# Fitting a helical minibinder to an acidic face of a PqqD family protein

The site posed a problem of mixed chemistry: a largely helical surface on which aspartates and glutamates lay among aromatic and aliphatic side chains. A binder had to accommodate those charges while covering the nonpolar surface between them. The target was a PqqD family protein from a Flavobacteriaceae bacterium, and the binder was a 92-residue minibinder. Nothing here was measured; all structures and outcomes were computed.

Target sequence: MNKITKIKITKEEYKNISKYTAIPIGIVFLEEKKGCYLQGNKEDFEKLLDKLSNYFVEHGTDKKEEINAIGYNIERLIDKLSIIYDEN

Starting binder: DRRRRRRLRRSVRLIIFLLDALAKSEDEPTREKYELVIRRLIRRFAEADDREAVAEVFKELGDRFFEALSKLPDDVREYLEDLIERLIEALQ

Modelled complex:
Amino acid sequence: MNKITKIKITKEEYKNISKYTAIPIGIVFLEEKKGCYLQGNKEDFEKLLDKLSNYFVEHGTDKKEEINAIGYNIERLIDKLSIIYDEN
Amino acid sequence: DRRRRRRLRRSVRLIIFLLDALAKSEDEPTREKYELVIRRLIRRFAEADDREAVAEVFKELGDRFFEALSKLPDDVREYLEDLIERLIEALQ
Repeated sequence: MNKITKIKITKEEYKNISKYTAIPIGIVFLEEKKGCYLQGNKEDFEKLLDKLSNYFVEHGTDKKEEINAIGYNIERLIDKLSIIYDEN
Repeated sequence: DRRRRRRLRRSVRLIIFLLDALAKSEDEPTREKYELVIRRLIRRFAEADDREAVAEVFKELGDRFFEALSKLPDDVREYLEDLIERLIEALQ
């Protein structure tokens, strides 16, 4: 059984992720008193990161290949979710 | 500075994930989009003109970065390696 990771996000971030891509079924959205979280194993978060990367390429840059608002949102999301690689 | 290093780290992480997606792509128009975006991001990285921050980020992420490059088709990989080498030389 793979390690379960709980990553703090905002409701707005969850709504953005859901707009960009289908969230892998093994990732659960939790709404708690302290805030909102995504919870899942490393493999499912890797799938989510792959989906966000694809959406970045398709929608995250404008006609001059400059990063637009969607792209910056995805960049921040990828950075936040990348803690699955930084941990202990 | 810490803020600059954090931003470079974020950019390199994004590039790593885009390289992974490029390696999985079987569709030529899709591959071309990834290549263009990756090239632009690599150029922005070099434009930061901060050797210390670049070196620190590559200590952290270099192994993952070059592993992602190794998965690409040879022609794409060689092209990106050549671009990176030229940009590194320009920073020195």

In the starting model, binder helices 1 and 2 supplied most of the interface, with helix 3 at its edge. Each trial made one mutation in the incumbent, the best design so far, and was judged against it.

## Trial 1: E60D

E60D, in binder helix 3, left predicted binding unchanged. E60 had sat near the like charge of target D86, and aspartate shortened the side chain while keeping that charge. The variant could not be placed reliably, so its contacts were unknown.

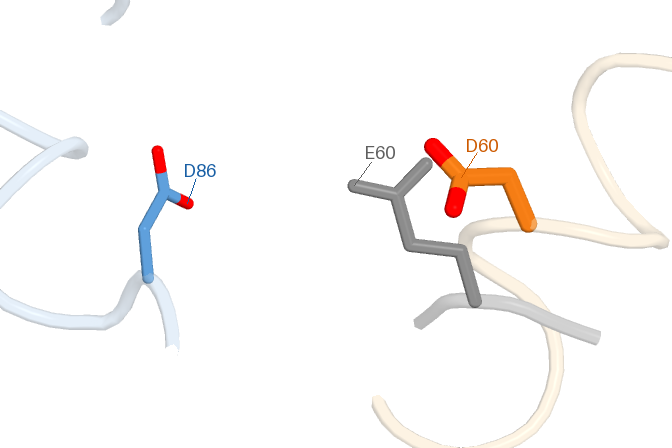
E60D beside target D86, with the old side chain in gray, the new one in orange and target residues in blue. Throughout, dashed lines are the polar contacts of just the one model drawn; only those that persist from model to model count as bonds in the text.

## Trial 2: E60Y

With E60Y, predicted binding was again unchanged. Tyrosine removed the charge near target D86 altogether, which suggested that this repulsion was no major handicap, although the pose was also uncertain.

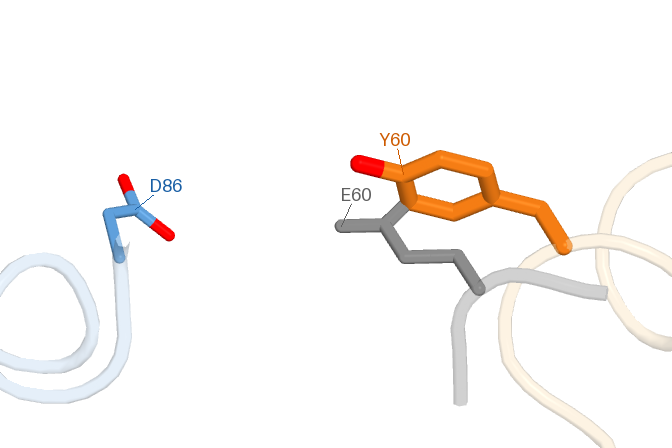
E60Y beside target D86.

## Trial 3: R13D

R13D, in helix 1, reduced predicted binding. The arginine had formed salt bridges with target D79 and D86 and rested against S82. No dependable pose emerged, but an acid facing those carboxylates would be expected to turn attraction into repulsion.

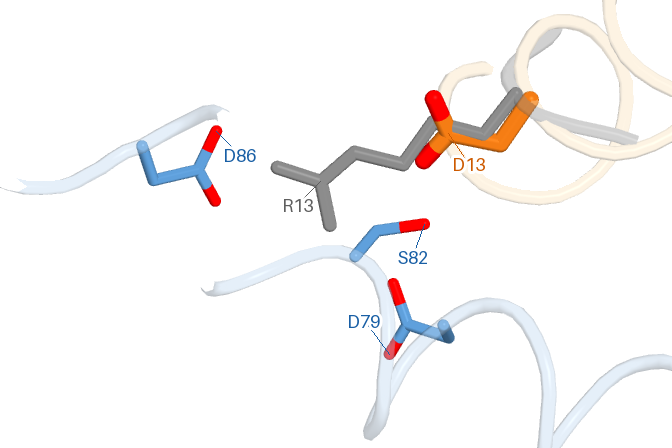
R13D laid onto the earlier design's pose, with target D79, S82 and D86.

## Trial 4: Y34I

The modelled interface deteriorated with Y34I, in helix 2. Y34 had hydrogen-bonded to target N54 and lain against N54 and V57. Isoleucine lacked both the ring and the hydroxyl, a plausible cause, though the variant's placement was too doubtful to confirm it.

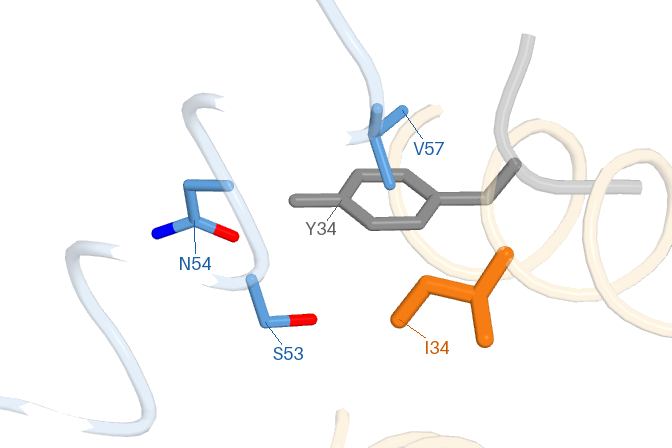
Y34I with target S53, N54 and V57.

## Trial 5: L14Q

L14Q, in helix 1, reduced predicted binding. Leucine had nestled against target F56 and E75. The new pose was unreliable, but a polar amide was probably a poor partner for the phenylalanine ring.

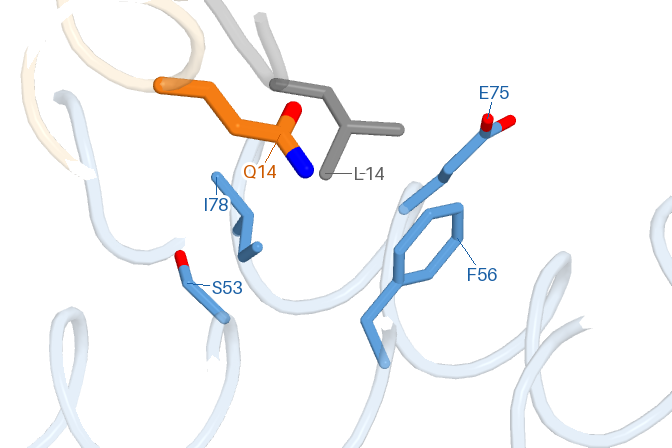
L14Q with target S53, F56, E75 and I78.

## Trial 6: Y34T

Predicted binding was reduced by Y34T. Threonine offered a hydroxyl, but on a side chain presumably too short to reproduce tyrosine's contacts with target N54 and V57. The pose remained unresolved, yet both substitutions pointed to a need for tyrosine's reach and broad surface.

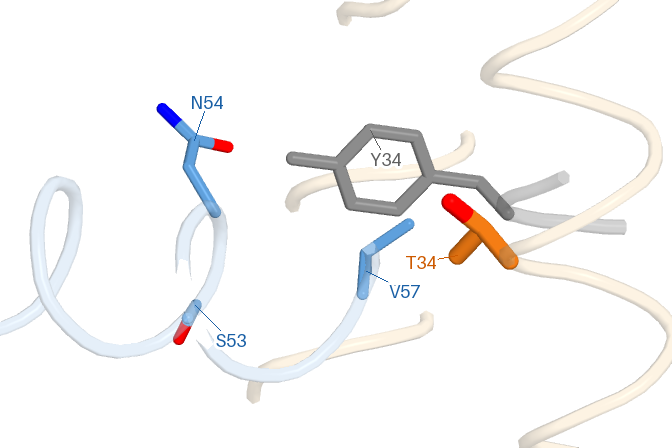
Y34T with target S53, N54 and V57.

## Trial 7: R7K

R7K, early in helix 1, made no appreciable difference to predicted binding. Arginine's salt bridge to target E75 disappeared, and lysine found no lasting partner. Elsewhere, binder K33, V37 and L41 gained packing against target E58, V57 and F56 respectively, while binder R64 left Y85. Either the bridge mattered little or these shifts offset its loss. The starting design remained the incumbent.

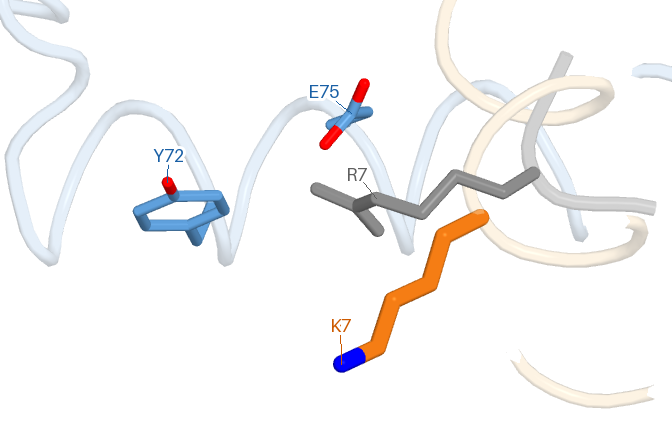
R7K with target Y72 and E75.

## Trial 8: F17L

F17L, in helix 1, greatly improved predicted binding. Phenylalanine had lain against target L49, I78 and Y85; leucine kept L49 and I78 but no longer reached Y85.

The surrounding interface rearranged. Binder L41 and R44 gained packing on target F56 and I67. Meanwhile, binder R10 lost its packing on E75 and approached the like charge of R76, binder L18 left F56, and binder K24 lost its salt bridge to D50. This mixed exchange did not by itself explain so large a gain, but the ring may have been too bulky for the helices to seat well. F17L became the incumbent.

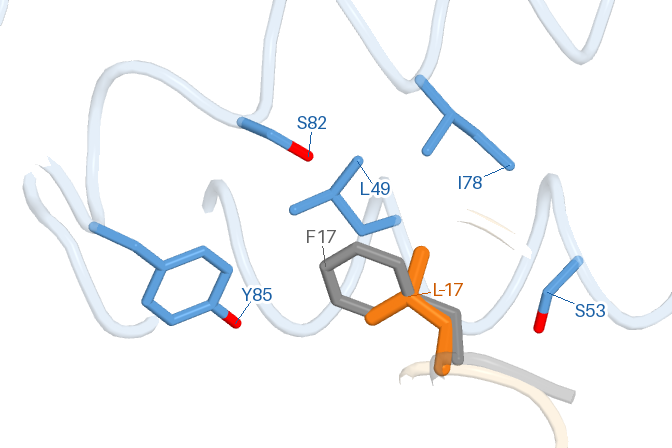
F17L with target L49, S53, I78, S82 and Y85.

## Trial 9: R9K

R9K, in helix 1, reduced predicted binding. In the incumbent, R9 formed a salt bridge with target D79. Lysine did not maintain it, and binder R10's return to target E75 evidently did not compensate. Arginine's longer reach and broad guanidinium group probably mattered in this pose.

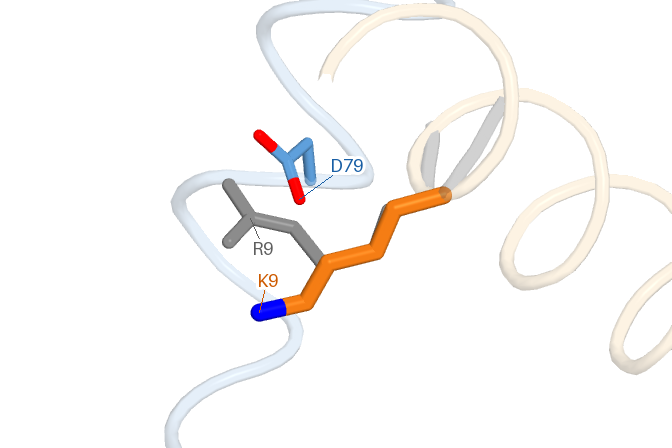
R9K beside target D79.

## Trial 10: D20N

Predicted binding was unchanged by D20N, in helix 1. Neither the acid nor the amide engaged the target consistently, so removing the charge had little to act on.

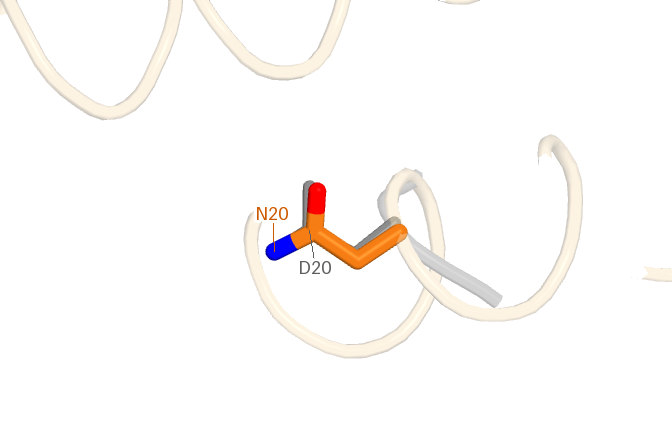
D20N, with no target residue close enough to be drawn.

## Trial 11: R13W

With R13W, the modelled interface deteriorated. R13 had bridged target D79 and D86, hydrogen-bonded to the D79 backbone and packed against D79 and S82. Tryptophan lay on S82 and Y85 but supplied none of those polar interactions. Aromatic surface was apparently no substitute for positive charge here.

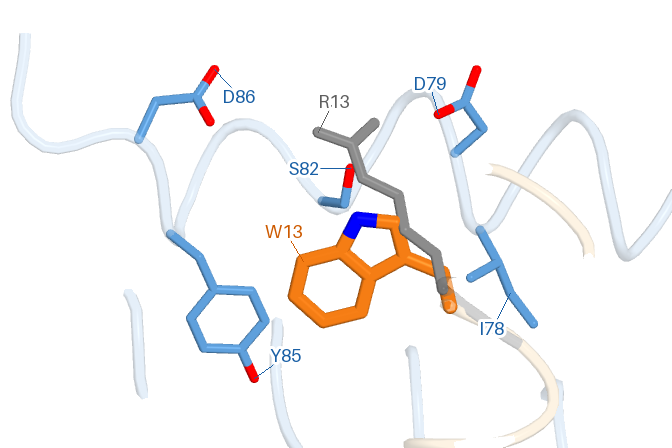
R13W with target I78, D79, S82, Y85 and D86.

## Trial 12: R13L

R13L also reduced predicted binding. Leucine preserved the packing against target D79 and S82 while losing the salt bridges and the backbone hydrogen bond. Taken with the aspartate and tryptophan results, this implied that arginine's value lay chiefly in its charged, hydrogen-bonding tip.

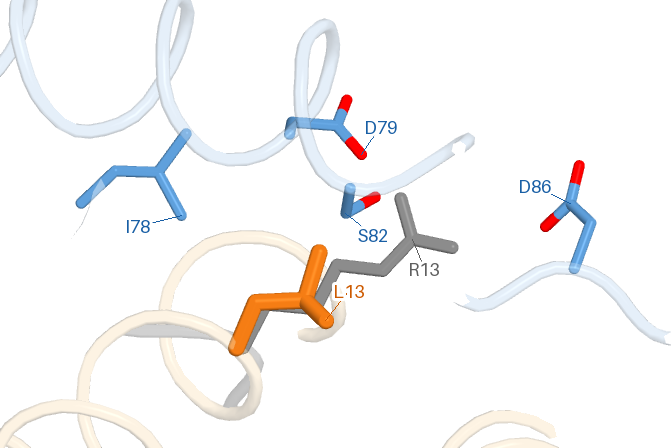
R13L with target I78, D79, S82 and D86.

## Trial 13: S25L

S25L, in the loop after helix 1, improved predicted binding. Neither serine nor leucine held a contact with the target, although binder R40 gained a hydrogen bond to the backbone of target E65. The contacts gave no direct explanation; leucine may have altered how the loop positioned helix 2. The mutation joined F17L in the incumbent.

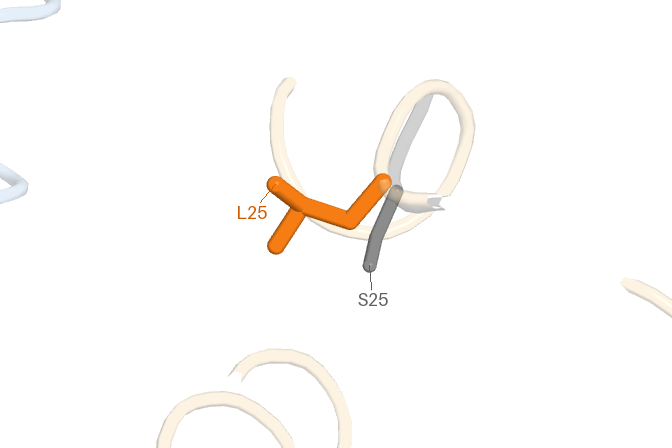
S25L, with no target residue near enough to be shown.

## Trial 14: A21Q

A21Q, in helix 1, reduced predicted binding. Alanine had only grazed target D50, whereas glutamine packed against it and formed a hydrogen bond. However, binder L14 lost its contact with target S53. The longer side chain may have propped the helix away, at a cost the new bond could not repay.

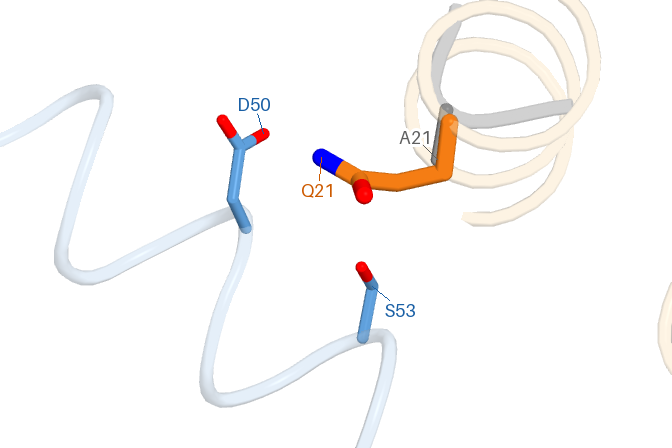
A21Q with target D50 and S53.

## Trial 15: L17A

The modelled interface improved with L17A. Leucine had packed against target L49, S53 and I78. Alanine retained I78, and a backbone hydrogen bond now linked this position to S53. Along the same helix, binder R10, L18 and A21 gained packing on target E75, F56 and D50 respectively. The R9 bridge to target D79, the L14 contact with S53 and the R40 bond to the E65 backbone were lost.

Each decrease in size at position 17 had helped, suggesting that a small residue let helix 1 settle more favorably onto the target. The new incumbent carried A17 and L25.

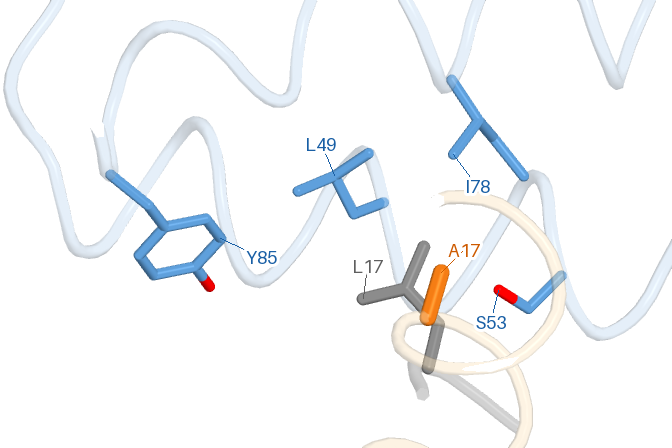
L17A with target L49, S53, I78 and Y85.

## Trial 16: A23G

A23G, near the end of helix 1, left predicted binding unchanged. Neither residue had a persistent target partner, and glycine's usual cost to helix stability did not register.

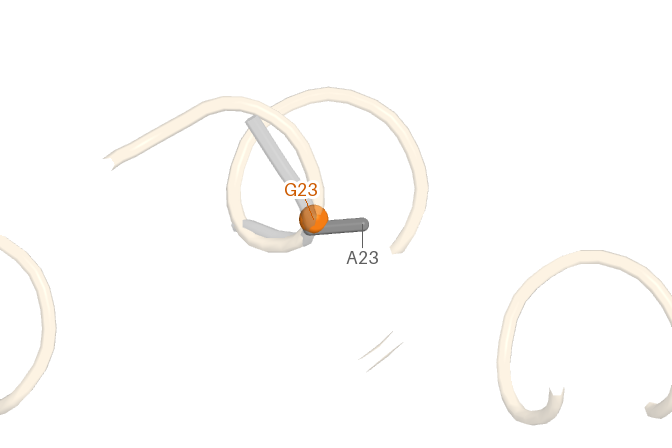
A23G, with no target residue within drawing range.

## Trial 17: R9K

In this incumbent, R9K left predicted binding unchanged. R9 no longer held target D79, and lysine made no stable contact either. That fitted the earlier result: the swap seemed costly only when there was a salt bridge to lose.

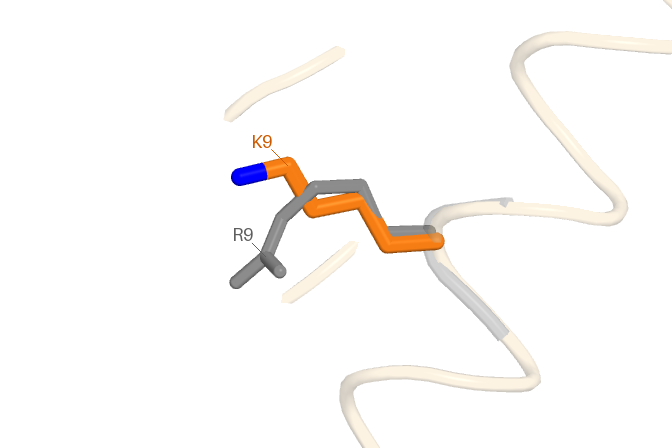
R9K, with no target residue close enough to be drawn.

## Trial 18: D20N

Predicted binding was once more unchanged with D20N. Position 20 now brushed target D50 and Y85, whether as aspartate or asparagine. The approach was presumably too glancing for charge to matter, and the incumbent stood.

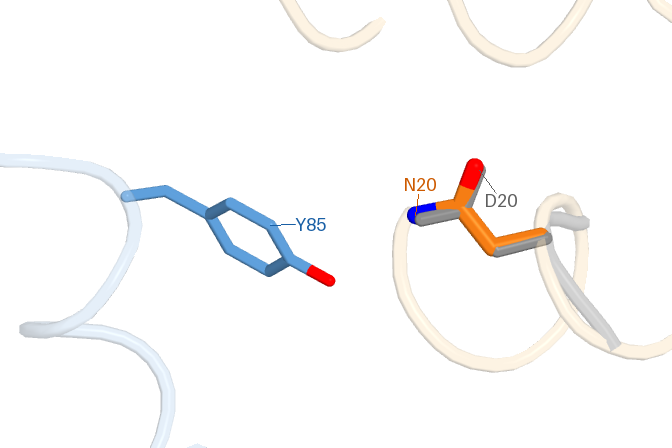
D20N beside target Y85.

## The resulting design

The best design was the incumbent from trial 15, carrying F17A + S25L relative to the start. Its predicted binding was greatly improved, and its interface was modelled with confidence.

Final binder: DRRRRRRLRRSVRLIIALLDALAKLEDEPTREKYELVIRRLIRRFAEADDREAVAEVFKELGDRFFEALSKLPDDVREYLEDLIERLIEALQ

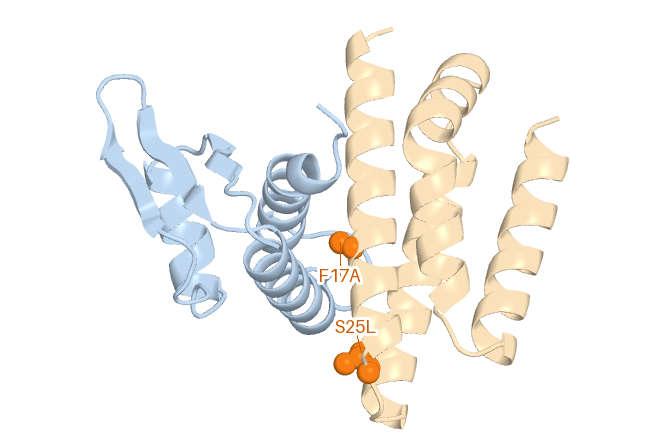
The whole final complex, with the target in pale blue, the binder in pale orange and side chains that differ from the start as orange spheres.

## What this target wants from a binder

The predictions favored a close-fitting helix with small side chains facing the target: alanine at binder position 17, against target S53 and I78, and alanine rather than glutamine at 21, against D50. They favored a nonpolar residue at 14 over target F56, a ring that binder L18, V37 and L41 also covered in the final model. Tyrosine was preferred at 34, against target N54 and V57, and leucine at loop position 25, for reasons that remained unclear.

Among the charges, the best-supported preference was arginine at 13, spanning target D79 and D86. Binder K24, K33, R40 and R44 paired with target D50, E58, E65 and E66 respectively, though none was tested by mutation. The substitutions tried at binder positions 7, 20, 23 and 60 made little difference, and the value of R9 depended on the pose.

The predictions argued against bulk at 17, an acidic or nonpolar residue at 13, a polar amide at 14 and shorter side chains at 34. They also cautioned against gaining a hydrogen bond, as at 21, with a side chain that might disturb the fit of the whole helix.